Q: This antibody Fv binds a response regulator receiver protein from Ktedonobacter. What kind of surface does it cover?
Target: MPKRVLVVEDEADIQTAVRTLLENSDYEVTSAENGLVALELLEQGLQPDILLLDLMTPSMSGYSLLYELHRRGISNTFSTIVMSGDVLTKQQIDLFGIKGFISKPFDIDELQAMIASV
Starting binder, VH and VL: VH: EVQLVESGGGLVQPGGSLRLSCAASGFTFSKYAMTWVRQAPGKGLEWVSVIRSSGRTYYADSVKGRFTISRHNSKNTLFLQMNSLRAEDTAVYYCARFPFFMGPDVWGQGTTVTVSS VL: DIQMTQSPSSLSASVGDRVTITCRASQSIDVFLNWYQQKPGKAPKLLIFAIDLAATGAPSRFSGSGSGTDFTLTISSLQPEDFATYYCQQYDSSSIQTFGQGTKLEIK

Predicted structure:
């Protein structure tokens, strides 16, 4: 079965580029424009293997999503990869079960390699 | 171990200038936002300025136009240039690193600025 | 600007007491609400971040709660080392910050 990726990104151009890249690499992609939509999808039974979460957007809901996953004790149910302009502390990585981190602006090859490694 | 050490405080006359430094170690300095927070004698904490990892800066209204935050990433050093100092700028000045989701998580010991005639 | 109002400004309590300190924001805020402890002559220390998440090294007797405009720091059983001043703090997406005025916790 192809790995399932939930991509959380509010910028439509970035969302489309990432989805196209991953679908061309045989991933099954579900798109969410923010963390609230992502949370609704998870509550409705979506079971991704990978959460790819963009925190560089002005949307605060990406951080709210990480907080909510932790509070519900489900941070370990999939591999979370974060895209951010800032680094996360070791405490944040451990707390949210983050498996990978990609600096923005990102390299397409770096993204593919990171997704494949988890 | 993450460490921050402020320096450059001292006694200065109103209208004068000082430059504060904050030496950082134990983390990848260029990847973190950094902030200055001050505390006047017997008073609470007051935010002064922040510089993001992108280089974008923000200032409290009370210091805007007089203070300039900057960083030298290859030397792991944060700066606060303070011009046109006033008596109300008298405070202990702390630097802190600012991972966005946690906010100011590690603080220096502070350096004291006294502005008086 | 968002204003943060702490209550009470000071309180006296005994070792073993349960203590509650509140913080009210002038408008609804997101999850970026922190609590700091500061002892005389020392830098502030982060205890709680993101409303209710414990910072590294924070004793388990400290807990946070709240949402929207109303937030609470609770100390379940006071210890001698907990007598200090406590600040709430919020920040926004631009990293612009506002601190509460502080709550001084004194030994009765």
């Amino acid at each position: 079965m192809p790995k399932r990726v939930l991509v959380v990104e509010d910028e439509a151009d970035i969302q489309t580029a990432v989805r196209t890249l991953l679908e061309n690499s045989d991933y099954e992609v579900t798109s969410a424009e923010n963390g609230l939509v992502a949370l609704e999808l998870l509550e409705q039974g979506l079971q991704p293997d990978i959460l790819l979460l963009d925190l560089m957007t002005p949307s605060m809901s990406g951080y709210s999503l990480l907080y909510e996953l932790h509070r519900r004790g489900i941070s370990n149910t999939f591999s979370t990869i974060v895209m951010s302009g800032d680094v996360l502390t070791k405490q944040q990585i451990d707390l949210f079960g983050i498996k990978g981190f990609i600096s923005k602006p990102f390299d397409i090859d770096e993204l593919q390699a990171m997704i494949a490694s988890v | 171990e993450v460490q921050l050490v402020e320096s450059g405080g001292g006694l200065v006359q109103p209208g004068g200038s000082l430059r504060l430094s904050c030496a950082a170690s134990g983390f990848t300095f260029s990847k973190y936002a950094m902030t200055w927070v001050r505390q006047a004698p017997g008073k609470g904490l007051e935010w002064v300025s922040v510089i993001r990892s992108s280089g974008r800066t923000y200032y409290a209204d009370s210091v805007k136009g007089r203070f300039t935050i900057s960083r030298h990433n290859s030397k792991n050093t944060l700066f606060l240039q303070m011009n046109s100092l006033r008596a109300e700028d008298t405070a202990v000045y702390y630097c802190a690193r600012f991972p966005f989701f946690m906010g100011p998580d590690v603080w220096g010991q502070g350096t004291t600025v006294t502005v008086s005639s | 600007d968002i204003q943060m109002t702490q209550s009470p400004s000071s309180l006296s309590a005994s070792v073993g007491d349960r203590v509650t300190i509140t913080c009210r924001a002038s408008q609804s805020i997101d999850v970026f609400l922190n609590w700091y402890q500061q002892k005389p002559g020392k830098a502030p220390k982060l205890l709680i971040f993101a409303i209710d998440l414990a910072a590294t090294g924070a004793p388990s007797r400290f807990s946070g709660s709240g949402s929207g405009t109303d937030f609470t720091l609770t100390i379940s059983s006071l210890q001698p080392e907990d007598f200090a001043t406590y600040y709430c703090q919020q920040y926004d997406s631009s990293s612009i910050q506002t601190f509460g005025q502080g709550t001084k916790l004194e030994i009765k």

A: A mostly greasy patch with polar edges. Target Met60, Tyr63, Tyr67, Leu95 and Phe96 form the nonpolar part; Asp86, Thr89, Gln91 and Gln92 offer hydrogen-bonding partners. In the starting design, VH Phe100 and Phe101 in CDR-H3 lie against the greasy part, as do VL Phe32 in CDR-L1 and Leu53 in CDR-L2. VH Ser53 bonds to Asp86, VL Asp52 to Tyr67, and VL Thr56 to Gln91. Residues are numbered straight along each chain. Structures and outcomes here all come from a prediction model's view of the interface, and no experiment has confirmed them.

Q: The first step is VL A55Q, in CDR-L2. Ala55 only grazes target Gln91. Is the variant a stronger or weaker binder than the starting design?

A: Stronger, by prediction, so A55Q is carried forward. Gln55 now hydrogen-bonds to Gln91, while VL Asp30 loses its contact with Met60. The likely gain is a polar side chain long enough to pair with a polar target residue.

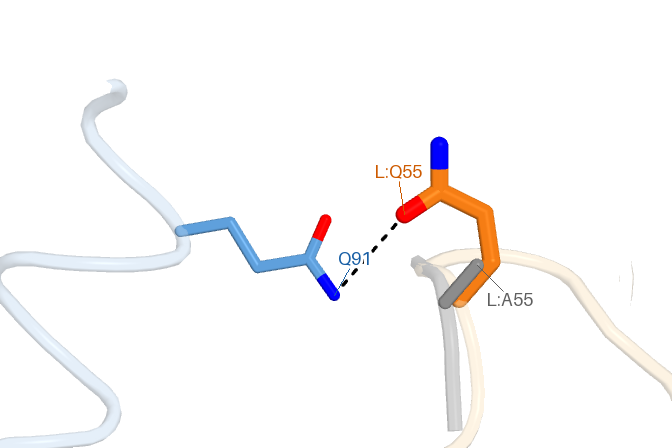
VL A55Q in close-up, with the old side chain in gray, the new one in orange and target Gln91 in blue. Throughout, dashed lines are the polar contacts of just the one model drawn; some don't hold up in repeat predictions, and the text doesn't count them.

Q: Next door is VL A54E. Ala54 hydrogen-bonds to target Gln91 through its backbone. Would you expect this replacement to loosen the binder's hold?

A: No, the predicted hold is about unchanged, and the current lead stays as it is. Glu54 merely brushes Gln91, and the backbone bond is gone. The contacts don't show what makes up for that loss.

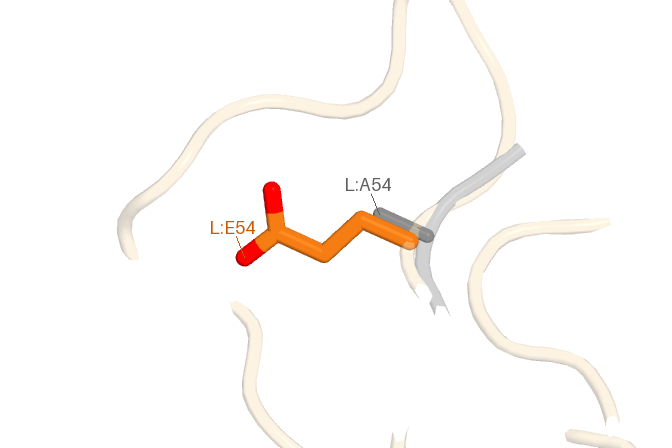
VL A54E in close-up, with no target residue near enough to be drawn.

Q: Suppose VH F100I and M102Q, both in CDR-H3, are introduced together. Phe100 rests on target Met60 and Tyr63; Met102 touches Thr89, Gln91 and Gln92. What happens to binding?

A: It is predicted to improve, and both replacements join the current lead. Ile100 keeps Tyr63 but gives up Met60. Gln102 hydrogen-bonds to Thr89 and Gln91, while VL Gln55 loses its own bond to Gln91. A polar side chain at 102 plausibly suits these polar neighbors better than methionine does, but the step doesn't separate the two replacements.

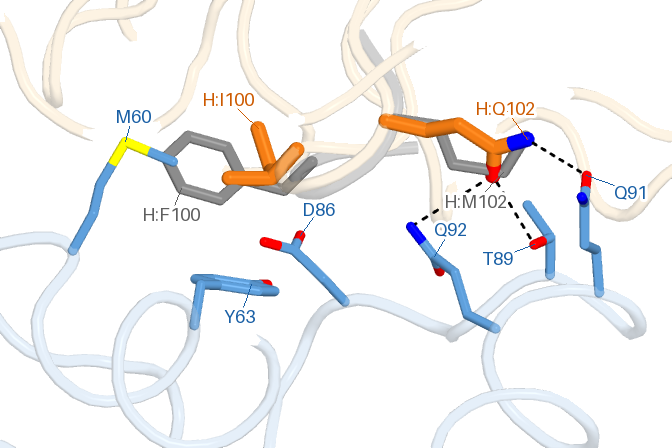
VH F100I and M102Q in close-up, with target Met60, Tyr63, Asp86, Thr89, Gln91 and Gln92.

Q: Evaluate the effect of three replacements together: VH I100L and D105E in CDR-H3, and VL L53R in CDR-L2. Ile100 touches target Tyr63, Asp105 grazes Thr89, and Leu53 lies against Tyr67 and Leu95.

A: Affinity is predicted to fall sharply, so none is kept. The model gives no trustworthy placement for the new side chains, which leaves their contacts unreadable. Arginine does put a charge where leucine met a greasy surface, a possible cause, but nothing here isolates it from the other two.

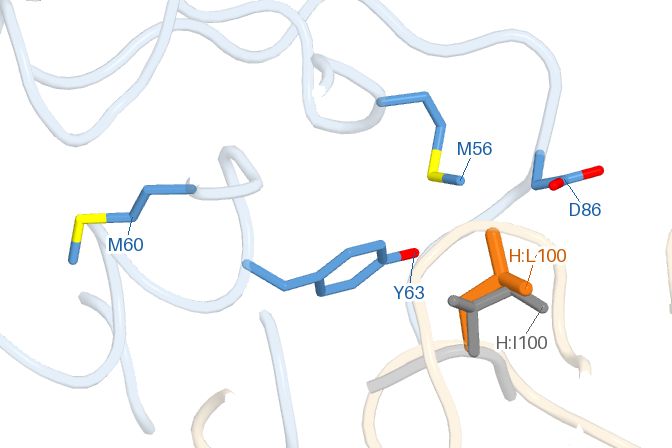
VH I100L in close-up, with target Met56, Met60, Tyr63 and Asp86.

Q: Now VH F101L alone, in CDR-H3. Phe101 touches target Tyr63, Tyr67, Gln92 and Phe96. Stronger or weaker than the current lead?

A: Weaker, the model predicts, and Phe101 stays. Leu101 reaches Leu55, Tyr63, Leu88 and Gln92, and its backbone bonds to Tyr63 and Gln92. VH Lys31 and Ser53 also gain hydrogen bonds, to Val87 and Gly85. More bonds, then, yet a worse outcome; perhaps the smaller, non-aromatic side chain fills this greasy area less well.

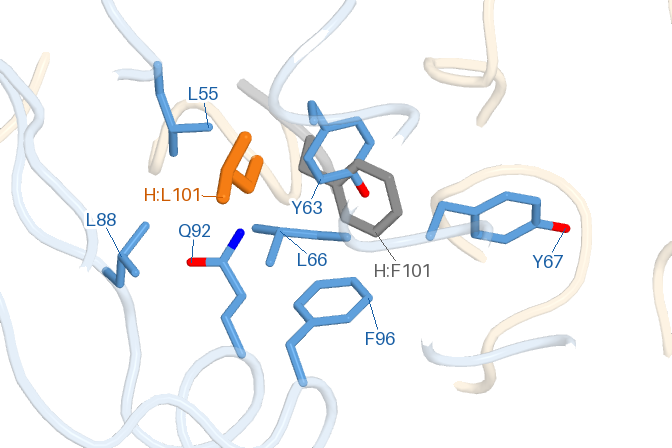
VH F101L in close-up, with target Leu55, Tyr63, Leu66, Tyr67, Leu88, Gln92 and Phe96.

Q: Would you expect VH Q102H, VL D52Q and VL T56D, taken together, to loosen the hold? Gln102 hydrogen-bonds to target Thr89 and Gln91. In CDR-L2, Asp52 bonds to and rests on Tyr67, and Thr56 bonds to Gln91.

A: Yes, it is expected to loosen greatly, and all three are dropped. His102 still touches Thr89, Gln91 and Gln92 but makes no hydrogen bond. Gln52 leaves Tyr67 and only grazes Arg71, whereas Asp56 keeps a bond to Gln91. The bonds lost at 102 and 52 may explain the drop, though the share of each is unknown.

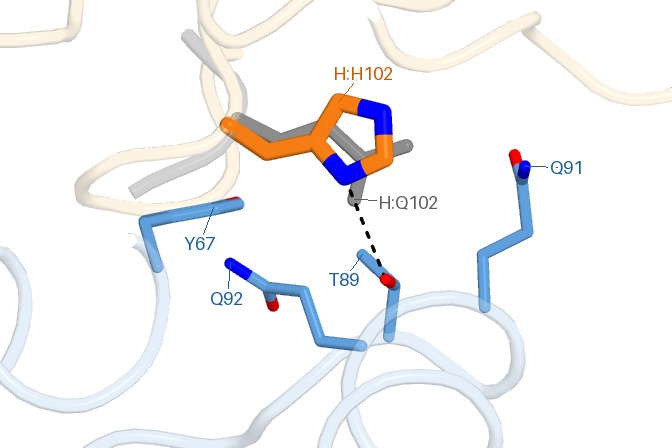
VH Q102H in close-up, with target Tyr67, Thr89, Gln91 and Gln92.

Q: Suppose three VL replacements go in at once: F32M in CDR-L1, with Y91L and S93F in CDR-L3. Phe32 lies on target Met60 and Tyr63, Tyr91 grazes Met60, and Ser93 touches Met60.

A: Binding is predicted to improve, and all three are carried forward. Phe93 covers both Pro58 and Met60, Met32 keeps only Met60, and Leu91 has no steady contact. In VH, the backbones of Ser53 and Ile100 gain bonds to Asp86 and Gln92. Ile100 leaves Tyr63, and Phe101 trades Tyr67 and Phe96 for Leu55. The larger, greasy Phe93 is a likely contributor, but the three came as a set.

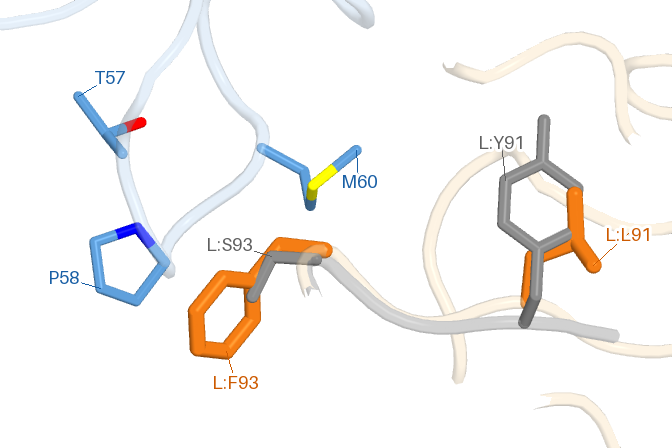
VL Y91L and S93F in close-up, the old binder laid onto the new pose, with target Thr57, Pro58 and Met60.

Q: Evaluate the effect of VH P99Q on affinity. Pro99, in CDR-H3, rests on target Thr89.

A: Affinity is predicted to decrease, so proline stays. Gln99 keeps Thr89 and adds hydrogen bonds to Gln92 and the backbone of Val87. Ile100 regains Tyr63, Phe101 swaps Leu55 for Phe96, and Gln102 bonds to Gln92, but Ser53 loses its bonds to Asp86. Perhaps placing a polar side chain here costs more than its new bonds return.

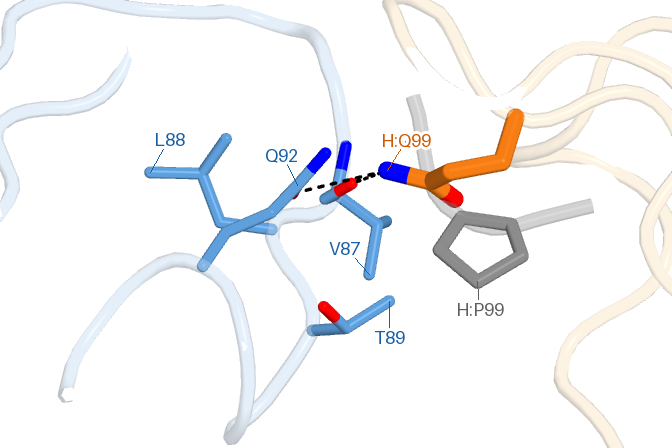
VH P99Q in close-up, with target Val87, Leu88, Thr89 and Gln92.

Q: Take VH P99Q again, now with VH D105I and VL M32F. Pro99 rests on target Thr89, Asp105 grazes that same residue, and Met32 touches Met60. Stronger or weaker?

A: Much weaker, by prediction, and the current lead is unchanged. Gln99 makes the same new bonds as before, Ile105 has no steady contact, and Phe32 moves from Met60 to Tyr63. VH Arg52 loses its salt bridge with Asp86, and Ser53 its backbone bond there. Losing that charge pairing may deepen the drop, though three replacements are mixed here.

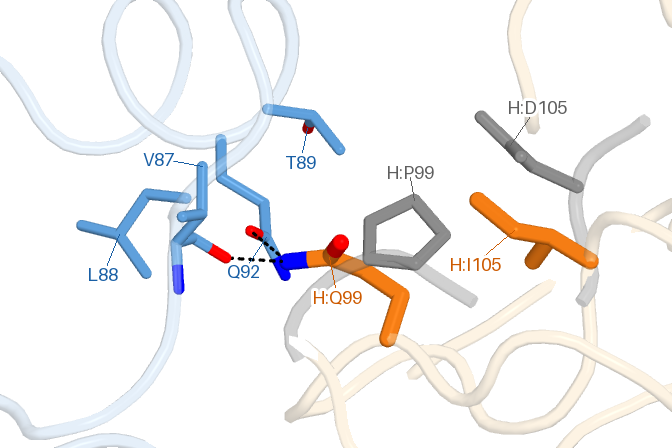
VH P99Q and D105I in close-up, with target Val87, Leu88, Thr89 and Gln92.

Q: Would VH P99Q with VH P104D and VL I29V loosen the hold? Pro99 touches target Thr89; Pro104 in CDR-H3 and Ile29 in CDR-L1 have no steady target contact.

A: Yes, it is predicted to loosen, and none is kept. Gln99 again bonds to Gln92 and the Val87 backbone, while Asp104 and Val29 still touch nothing steadily. Ile100 gains Tyr63, but Ser53 loses its backbone bond to Asp86, VL Val31 loses Tyr63 and VL Leu53 loses Phe96. P99Q alone also lowers the prediction, so it may account for much of this.

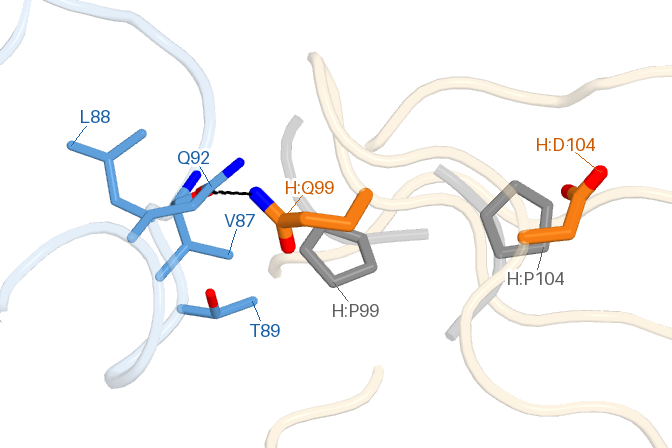
VH P99Q and P104D in close-up, with target Val87, Leu88, Thr89 and Gln92.

Q: Suppose VH D105I and VL M32F are introduced without P99Q. Asp105 grazes target Thr89 and Met32 rests on Met60. What happens?

A: Binding would probably weaken, according to the model, so neither is adopted. Ile105 grazes Thr89 just as aspartate did, and Phe32 exchanges Met60 for Tyr63. The contacts don't say why that exchange should cost anything.

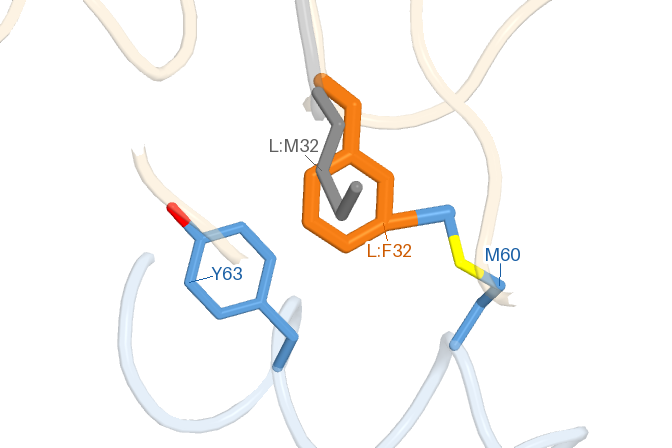
VL M32F in close-up, with target Met60 and Tyr63.

Q: Then evaluate VH D105I by itself, where Asp105 only grazes target Thr89.

A: No discernible effect on affinity is predicted, and the current lead keeps Asp105. Ile105 also just grazes Thr89. Phe101 gains Leu88 and backbone bonds to Tyr63 and Gln92, while the backbones of Ser53 and Ile100 lose theirs to Asp86 and Gln92. Such a marginal contact probably matters little, which points to M32F as the likelier source of the previous step's loss.

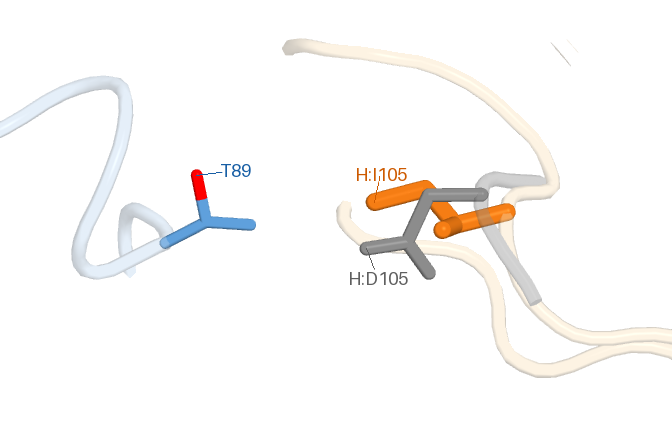
VH D105I in close-up, with target Thr89.

Q: Next, VH F101L with VL I29V and M32F. Phe101 touches target Leu55 and Tyr63, Ile29 touches nothing steadily, and Met32 rests on Met60. Stronger or weaker than the current lead?

A: Far weaker, the model predicts, and all three are set aside. Leu101 holds Leu55 and Tyr63 and adds Phe96, Phe32 covers both Met60 and Tyr63, and Val29 stays out of contact. Ile100 loses its backbone bond to Gln92. Losing the aromatic ring at 101 may again be part of it, even with Phe96 in reach.

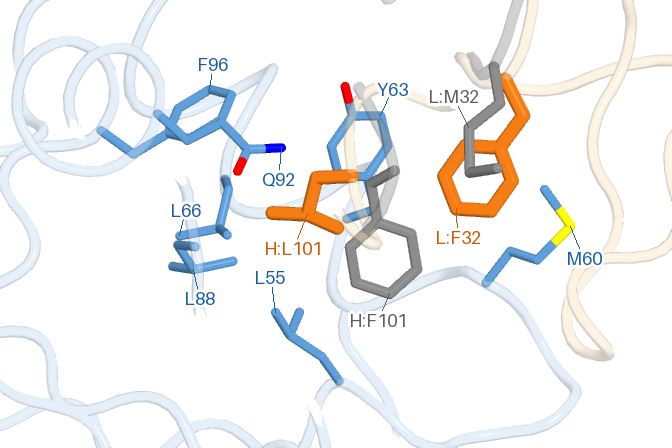
VH F101L and VL M32F in close-up, with target Leu55, Met60, Tyr63, Leu66, Leu88, Gln92 and Phe96.

Q: Would you expect VH P99Q and F101L together to loosen the hold? Pro99 rests on target Thr89, and Phe101 on Leu55 and Tyr63.

A: Yes, a weaker hold is predicted, and both are rejected. Gln99 touches only Thr89 this time, and Leu101 meets Tyr63 and Phe96. Ile100 gains Tyr63 and Gln102 bonds to Gln92, but Ser53 loses its backbone bond to Asp86. Each replacement also lowers the prediction on its own, so the result is consistent.

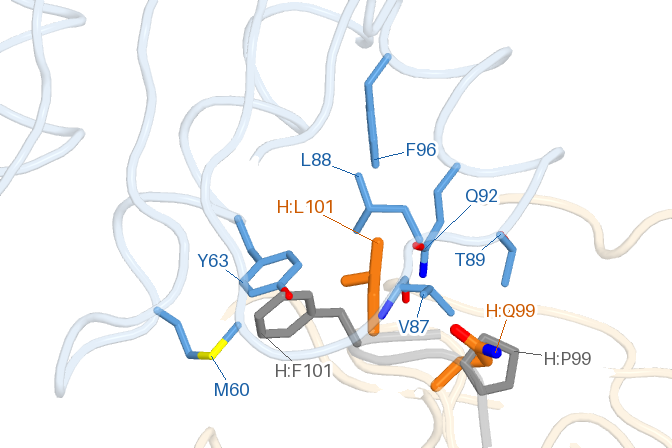
VH P99Q and F101L in close-up, with target Met60, Tyr63, Val87, Leu88, Thr89, Gln92 and Phe96.

Q: Suppose VH F101L is paired with D105I. Phe101 touches target Leu55 and Tyr63, and Asp105 grazes Thr89. What happens to binding?

A: It is predicted to weaken greatly, and the current lead stands. Leu101 keeps both contacts and adds a backbone bond to Tyr63, Ile105 still grazes Thr89, and VL Ala50 gains Tyr63. Since D105I alone is neutral, the smaller, non-aromatic Leu101 is the likelier cause.

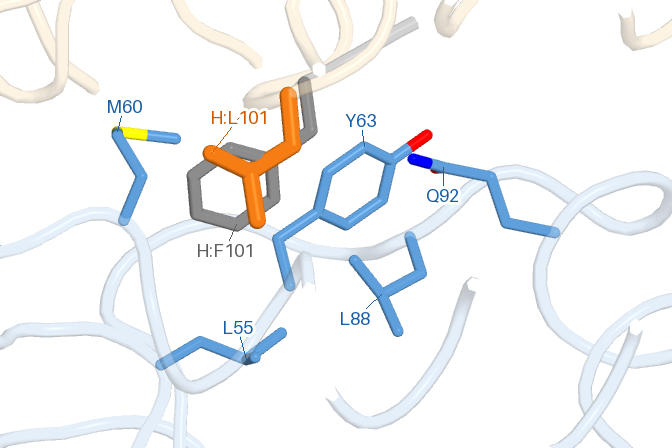
VH F101L in close-up, with target Leu55, Met60, Tyr63, Leu88 and Gln92.

Q: Which design is best overall, and what does it contain?

A: The one carrying VH F100I and M102Q with VL A55Q, F32M, Y91L and S93F. It is predicted to bind far better than the start, although the model is only moderately confident in its interface.
Final binder, VH and VL: VH: EVQLVESGGGLVQPGGSLRLSCAASGFTFSKYAMTWVRQAPGKGLEWVSVIRSSGRTYYADSVKGRFTISRHNSKNTLFLQMNSLRAEDTAVYYCARFPIFQGPDVWGQGTTVTVSS VL: DIQMTQSPSSLSASVGDRVTITCRASQSIDVMLNWYQQKPGKAPKLLIFAIDLAQTGAPSRFSGSGSGTDFTLTISSLQPEDFATYYCQQLDFSSIQTFGQGTKLEIK

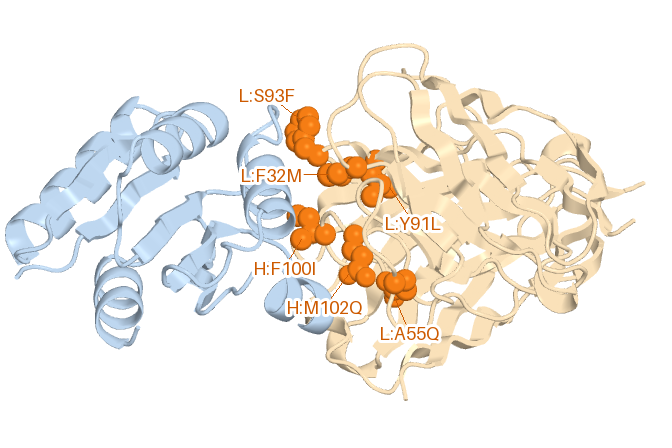
The whole final complex, target in pale blue and binder in pale orange, with side chains that differ from the start as orange spheres.

Q: So what does this target want from a binder?

A: The predictions favor an aromatic side chain at VH 101, against target Leu55 and Tyr63; leucine there does worse alone and in every combination tried. They favor proline at VH 99 over glutamine, even when glutamine gains hydrogen bonds. At VH 102, a polar side chain such as glutamine appears to suit Thr89 and Gln91, though both replacements tried there came with others.

On the light chain, methionine at 32 and a large greasy residue at 93 look favorable near Met60 and Pro58, again with the doubt that they arrived together. Asp52 bonding to Tyr67 and greasy Leu53 on Tyr67 and Phe96 seem worth keeping, since the sets that changed them fare far worse. Gln55 helps when introduced, although its bond to Gln91 doesn't persist. VH 105 and VL 54 tolerate the single replacements tried. Above all, avoid judging a replacement by its count of new hydrogen bonds: at VH 99 and 101, the predictions fall even as bonds are gained.